The target was a bacterial DUF86 domain-containing protein.

Target sequence: MNARRLRQLDYVGHMIDAIRLVHGYVEGTSREEFFADRKTQQAVILNILVLGEAATQLGNAYPEWAEQHSEVPWRSMRGMRNRLAHGYFEINLEVVWDTIKMSLPELEEKLAKVLHETPYREDL

Starting nanobody, numbered sequentially along its chain: EVQLLESGGGLVQPGGSLRLSCAASGFTFSNYIMSWVRQAPGKGPEWVSGISSSGRSTYYADSVKGRFTISRDNSKNTLYLQMNSLRAEDTAVYYCARLADLFPGLIETIDYRGQGTLVTVSS

Folding the sequences together gives this model.
Amino acid sequence: MNARRLRQLDYVGHMIDAIRLVHGYVEGTSREEFFADRKTQQAVILNILVLGEAATQLGNAYPEWAEQHSEVPWRSMRGMRNRLAHGYFEINLEVVWDTIKMSLPELEEKLAKVLHETPYREDL
Amino acid sequence: EVQLLESGGGLVQPGGSLRLSCAASGFTFSNYIMSWVRQAPGKGPEWVSGISSSGRSTYYADSVKGRFTISRDNSKNTLYLQMNSLRAEDTAVYYCARLADLFPGLIETIDYRGQGTLVTVSS
């Protein structure tokens, strides 16, 4: 319990967890099944909001660190949070589905790379 | 400042092909989902195609699927649209667009677009 992880990596971990929850919620689910399943839709949308909120908090608390990791689209992730917060019922479910299948896997890869390549600070 | 500059439009016969280009500057191009939007005379804007930040995922409106191919070259900060089997209905001003978030396929997610390039499909 002596390893110390940068707090920035705690936020990145929360983002990855949210993405992986979304993948789990739709595992084995067709597009048509997703469109008929309001409970799963709401769980997915909540985790996309959580993802965007975590990115927003990281950008506010550690702006220079976020800039050093510009390979992650922090601004676009905050944009997702803002759109959901202001227009949840205006979001086309087809767009939500496409986000799950096409945008989130690439984002997860980028976040996982940051987590893997940023070592713990163990030299206290 | 964000700049998007489209080129490659012109006059072409039905069944013909054109390749549009968009030179991007003033932002980290490889971080953004990019799209093409078109606007026919007297009509509202129509989303045409989108591409993920890495270029690995592409999205198309049903009206262009199978005929148009979006691509990007992140080393050159350039977005492309290959348009094949062009029809009169494809006549429009085509705009390169940057998305403000990661939700593909929505015009309302666009935060910047260029001046556009005119494509005219006419016999």

Every structure and outcome here came from computational prediction, and none from measurement.

The first candidate carried Ile33→Pro in the binder's CDR1, where isoleucine only grazed the target's Ser103. The calculation strongly disfavored it, so the starting design remained the parent sequence, the best so far. No reliable binding pose emerged. With so little contact to lose, the likelier problem was proline distorting the binder's backbone.

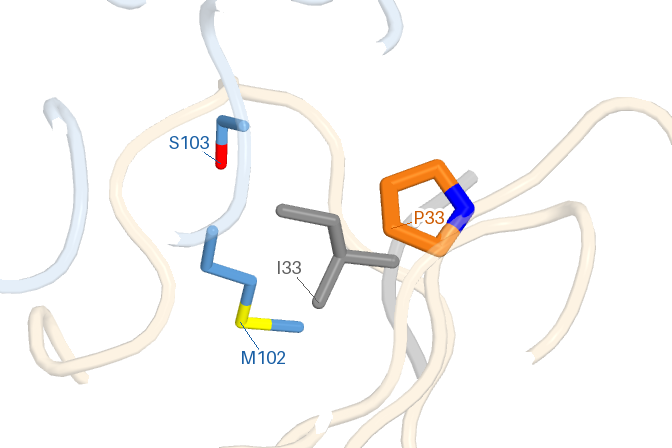
Ile33→Pro, with the old side chain in gray, the new one in orange, and target Met102 and Ser103 in blue. These views use one predicted model apiece and draw its polar contacts as dashes; the text follows the consensus of the predictions, so the two can differ.

In CDR2, Ser54→Arg replaced a serine that hydrogen-bonded to the target's Glu106 through both backbone and side chain. This candidate was less likely to bind, by the model, and its placement was uncertain. Although arginine complements glutamate in charge, it probably could not reproduce serine's short-range bonding.

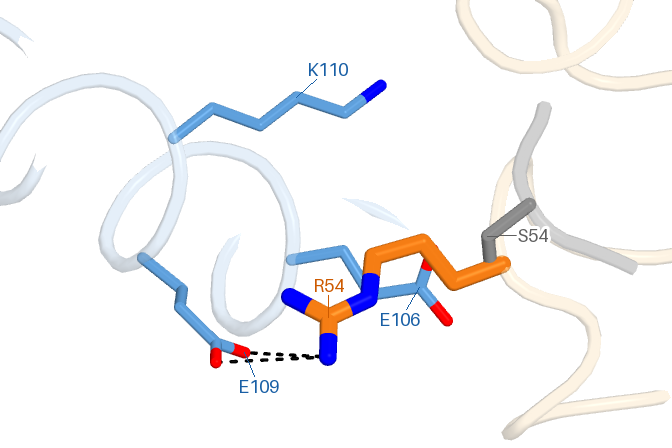
Ser54→Arg beside target Glu106, Glu109 and Lys110.

Ala100→Asn changed a CDR3 residue lying lightly against the target's helical Arg75, Ser76 and Gly79. It was predicted to destabilize the complex greatly. The model found no convincing arrangement, perhaps because asparagine needed more room than the helix allowed.

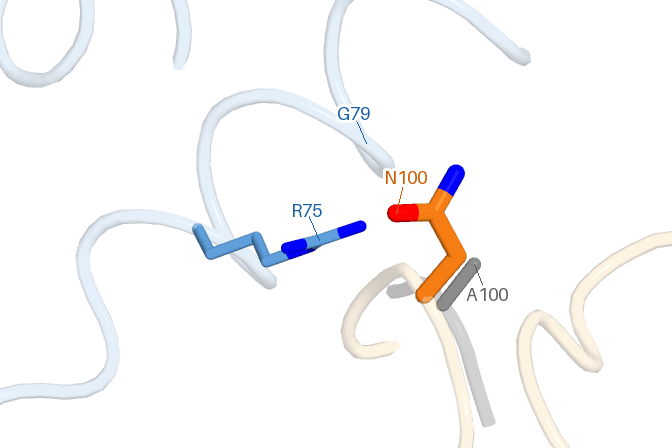
Ala100→Asn with target Arg75 and Gly79.

Back in CDR2, Ser57→Ile altered a serine resting on the target's Met102. The mutation was disfavored by the calculation, and no trustworthy contacts could be read. Isoleucine often suits a methionine neighbor, but its branched shape may have fitted poorly here.

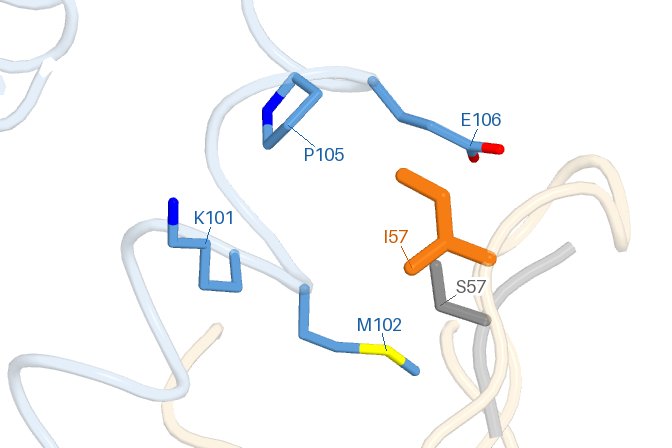
Ser57→Ile near target Lys101, Met102, Pro105 and Glu106.

Ala100→Thr revisited the alanine that skimmed target Arg75, Ser76 and Gly79. By the model, this candidate was far less likely to bind, and it lacked a dependable pose. Threonine and asparagine are both larger and more polar than alanine, and either property could have been responsible.

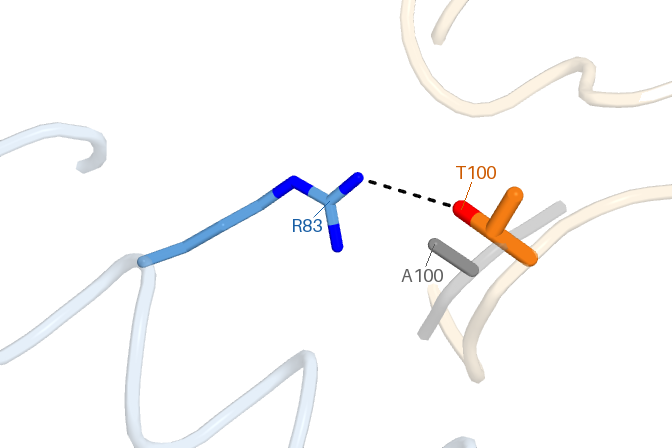
Ala100→Thr with target Arg83.

Thr109→Ser removed a methyl group from a CDR3 residue packed against the target's Arg83. The calculation strongly favored it, and this candidate became the parent sequence. Serine made only glancing contact with that arginine, so the contacts alone did not explain the gain. Possibly the smaller residue let the loop settle more comfortably around Arg83, which formed a salt bridge with the binder's Asp101.

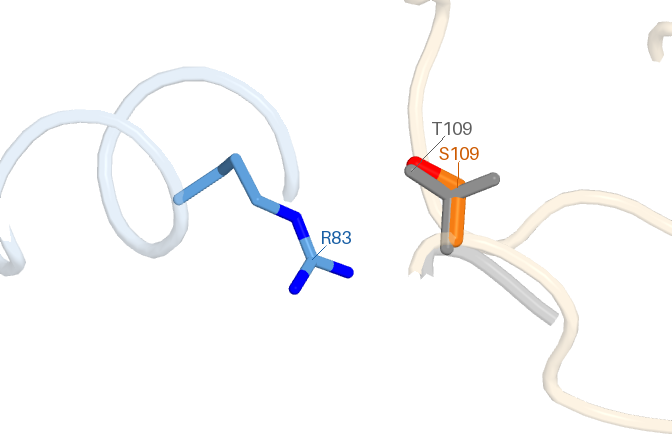
Thr109→Ser beside target Arg83.

On that background came Ser52→Val, at a CDR2 serine that touched target Met102 and hydrogen-bonded to target Glu106. It was predicted to destabilize the complex and was not kept. Valine lay against both residues but lacked the hydrogen bond, suggesting that nonpolar contact could not replace the hydroxyl.

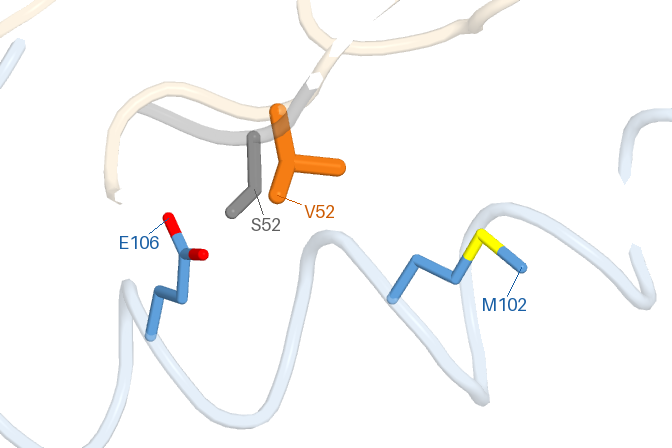
Ser52→Val with target Met102 and Glu106.

Arg56→His/Leu102→Ile changed two binder loops together. In CDR2, Arg56 had formed a salt bridge with target Glu109; in CDR3, Leu102 had nestled against target Ser76 and Met80 while its backbone hydrogen-bonded to target Ser103. The pair was much less likely to bind, by the model, which could not place it with confidence. Loss of the positive charge, the shifted branch point of isoleucine, or both may have been responsible.

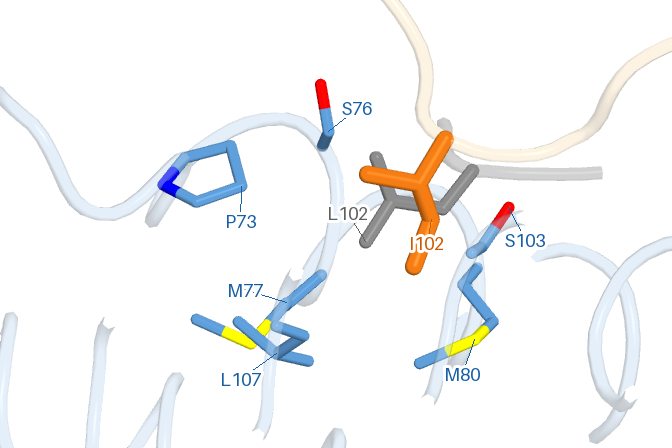
Leu102→Ile among target Pro73, Ser76, Met77, Met80, Ser103 and Leu107.

Gly50→Leu/Ser52→Gly paired a CDR2 glycine that had no lasting target contact with the serine that met target Met102 and Glu106. This candidate was heavily disfavored by the calculation, leaving the interface unresolved. Leucine may have crowded the binder's own structure, while glycine gave up the same hydroxyl that valine had, but the effects could not be separated.

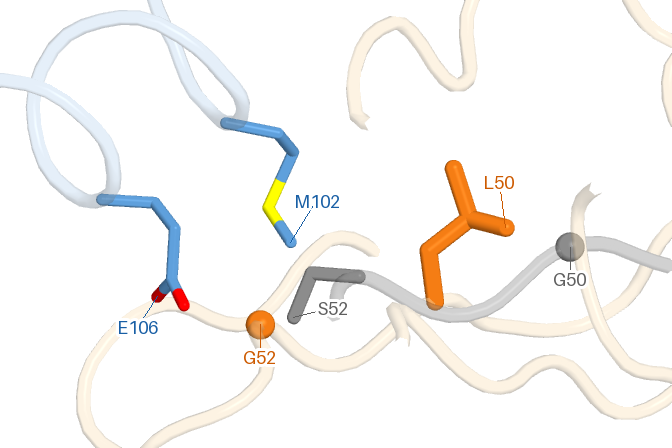
Gly50→Leu/Ser52→Gly near target Met102 and Glu106.

Phe103→Trp enlarged the CDR3 ring that sat among the target's Ile48, Met80, Arg83, Leu84, Val95 and Thr99. The prediction was a severely destabilized complex, with no well-defined pose. This largely hydrophobic pocket between helices was probably too tight for tryptophan.

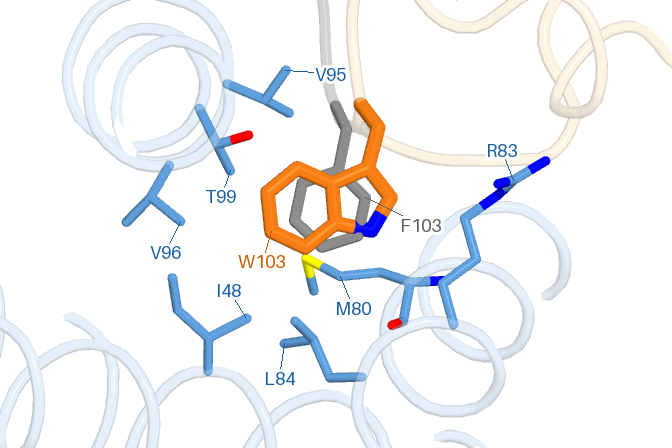
Phe103→Trp among target Ile48, Met80, Arg83, Leu84, Val95, Val96 and Thr99.

Ser54→Asp returned to the serine whose backbone and hydroxyl both bonded to target Glu106. Binding became far less likely, by the model, and no credible complex emerged. Repulsion from target Glu106 and Glu109 was a plausible cause. Since arginine had also lost ground, the position seemed to prefer a small, neutral hydrogen-bond donor.

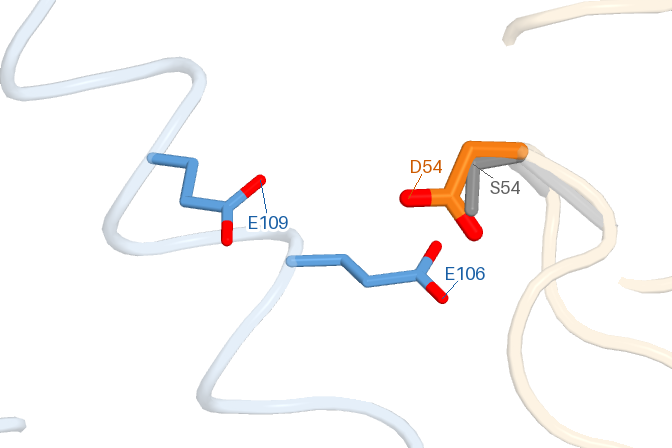
Ser54→Asp laid onto the parent sequence's pose, with target Glu106 and Glu109.

Leu102→Pro replaced the leucine that leaned on target Ser76 and Met80 and bonded through its backbone to target Ser103. The calculation disfavored it by a wide margin and gave no reliable contacts. Proline lacks both leucine's reach and a backbone amide hydrogen, so packing and hydrogen bonding may have suffered together.

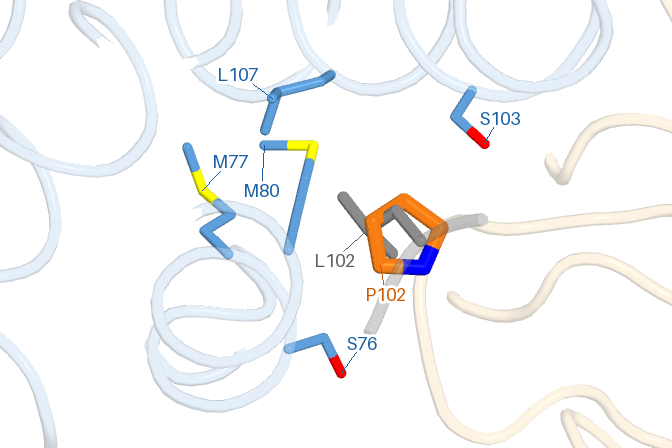
Leu102→Pro with target Ser76, Met77, Met80, Ser103 and Leu107.

Ala100→Tyr/Leu102→Trp put aromatic rings where alanine had brushed target Arg75, Ser76 and Gly79, and leucine had engaged target Ser76, Met80 and Ser103. These mutations were predicted to destabilize the complex sharply, and the binder's position was uncertain. Crowding against the helix would fit the earlier results at both sites, though neither mutation could be blamed individually.

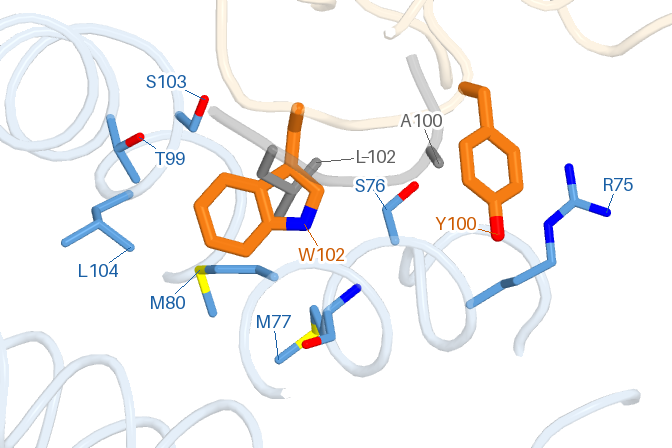
Ala100→Tyr/Leu102→Trp near target Arg75, Ser76, Met77, Met80, Thr99, Ser103 and Leu104.

Phe103→Leu placed a smaller side chain where the ring had contacted target Ile48, Met80, Arg83, Leu84, Val95 and Thr99. By the model, it was about as likely to bind as the parent sequence, which was retained. Leucine lost Ile48 and Val95 but kept the others. Elsewhere, binder Leu106 gained contact with target Arg83, and binder Asn31 lost contact with target Pro73. The pocket apparently tolerated a smaller hydrophobic residue much better than a larger one.

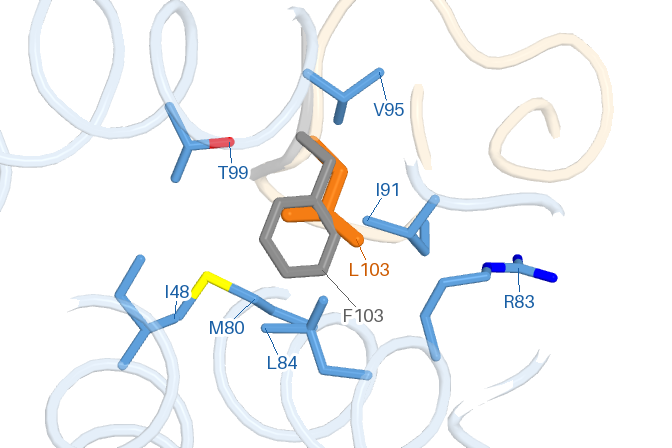
Phe103→Leu among target Ile48, Met80, Arg83, Leu84, Ile91, Val95 and Thr99.

Asn31→Leu/Ile51→Met spanned CDR1 and CDR2. The asparagine had met a target loop, hydrogen-bonding to the backbone of Ser70 and resting on Glu71 and Pro73, while the isoleucine scarcely reached target Met102. The pair was predicted to stabilize the complex, and both mutations entered the parent sequence. Leu31 kept the loop packing without the hydrogen bond, and Met51 made no persistent target contact. Binder Arg56 also gained packing against target Glu106, as did binder Leu106 against target Arg83. A nonpolar side chain may have suited the target's proline ring, but an internal effect of Met51 was also possible.

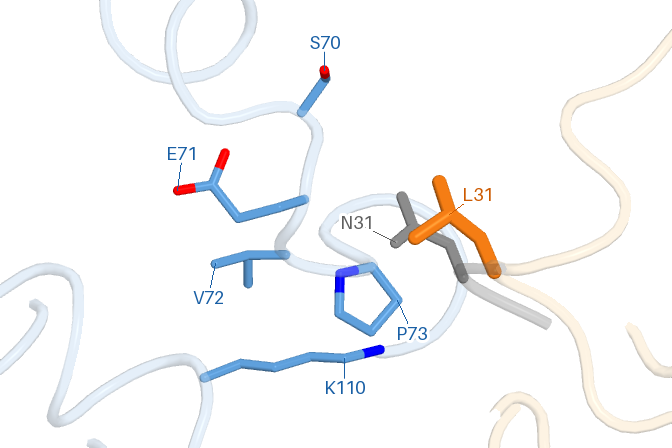
Asn31→Leu beside target Ser70, Glu71, Val72, Pro73 and Lys110.

Ser53→Leu changed a CDR2 serine that had hydrogen-bonded to target Lys110 in the starting design but by now only brushed it and target Glu106. The calculation favored this candidate, which became the parent sequence. Leucine reached the target's Pro73, while binder Leu106 lost contact with target Val95. The gain plausibly came from Leu53 joining Leu31 in a hydrophobic patch over the proline.

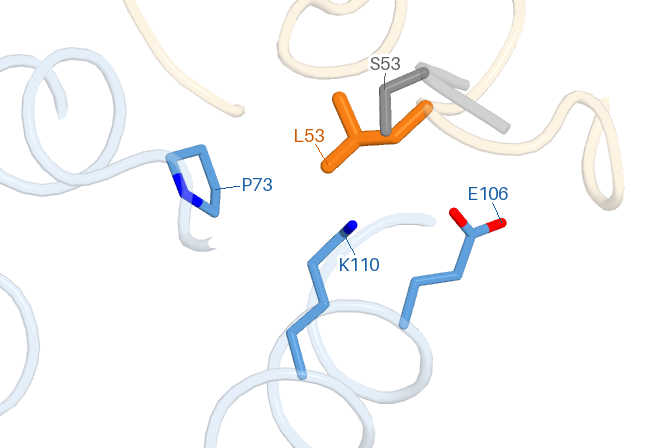
Ser53→Leu with target Pro73, Glu106 and Lys110.

The best design overall thus carried Asn31→Leu/Ile51→Met/Ser53→Leu/Thr109→Ser. By the model, it was far more likely to bind than the starting nanobody, and its interface was predicted with confidence.

Final sequence: EVQLLESGGGLVQPGGSLRLSCAASGFTFSLYIMSWVRQAPGKGPEWVSGMSLSGRSTYYADSVKGRFTISRDNSKNTLYLQMNSLRAEDTAVYYCARLADLFPGLIESIDYRGQGTLVTVSS

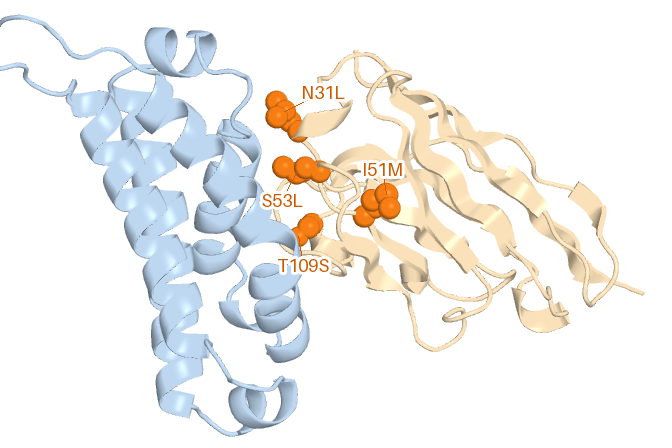
The whole final complex, with the target in pale blue, the binder in pale orange, and side chains that differ from the start as orange spheres.

Against this target, the predictions favored a binder whose CDR3 fitted closely to the helices. That meant a hydrophobic Phe or Leu at position 103 for the pocket around target Met80 and Leu84, leucine at 102, and a small alanine at 100. Beside target Arg83, the binder's Asp101 supplied a salt bridge, and serine was preferred to threonine at 109.

In CDR2, the predictions favored serines at 52 and 54 to hydrogen-bond with target Glu106, and serine at 57 against target Met102. Binder Arg56 paired with target Glu109, though it was never varied alone. Over target Pro73, leucine was favored at 53, and also at 31 when introduced with Met51. The calculations argued against proline at binder positions 33 and 102, charged residues at 54, β-branched hydrophobic residues at 52 and 57, and extra bulk at 100 and 103.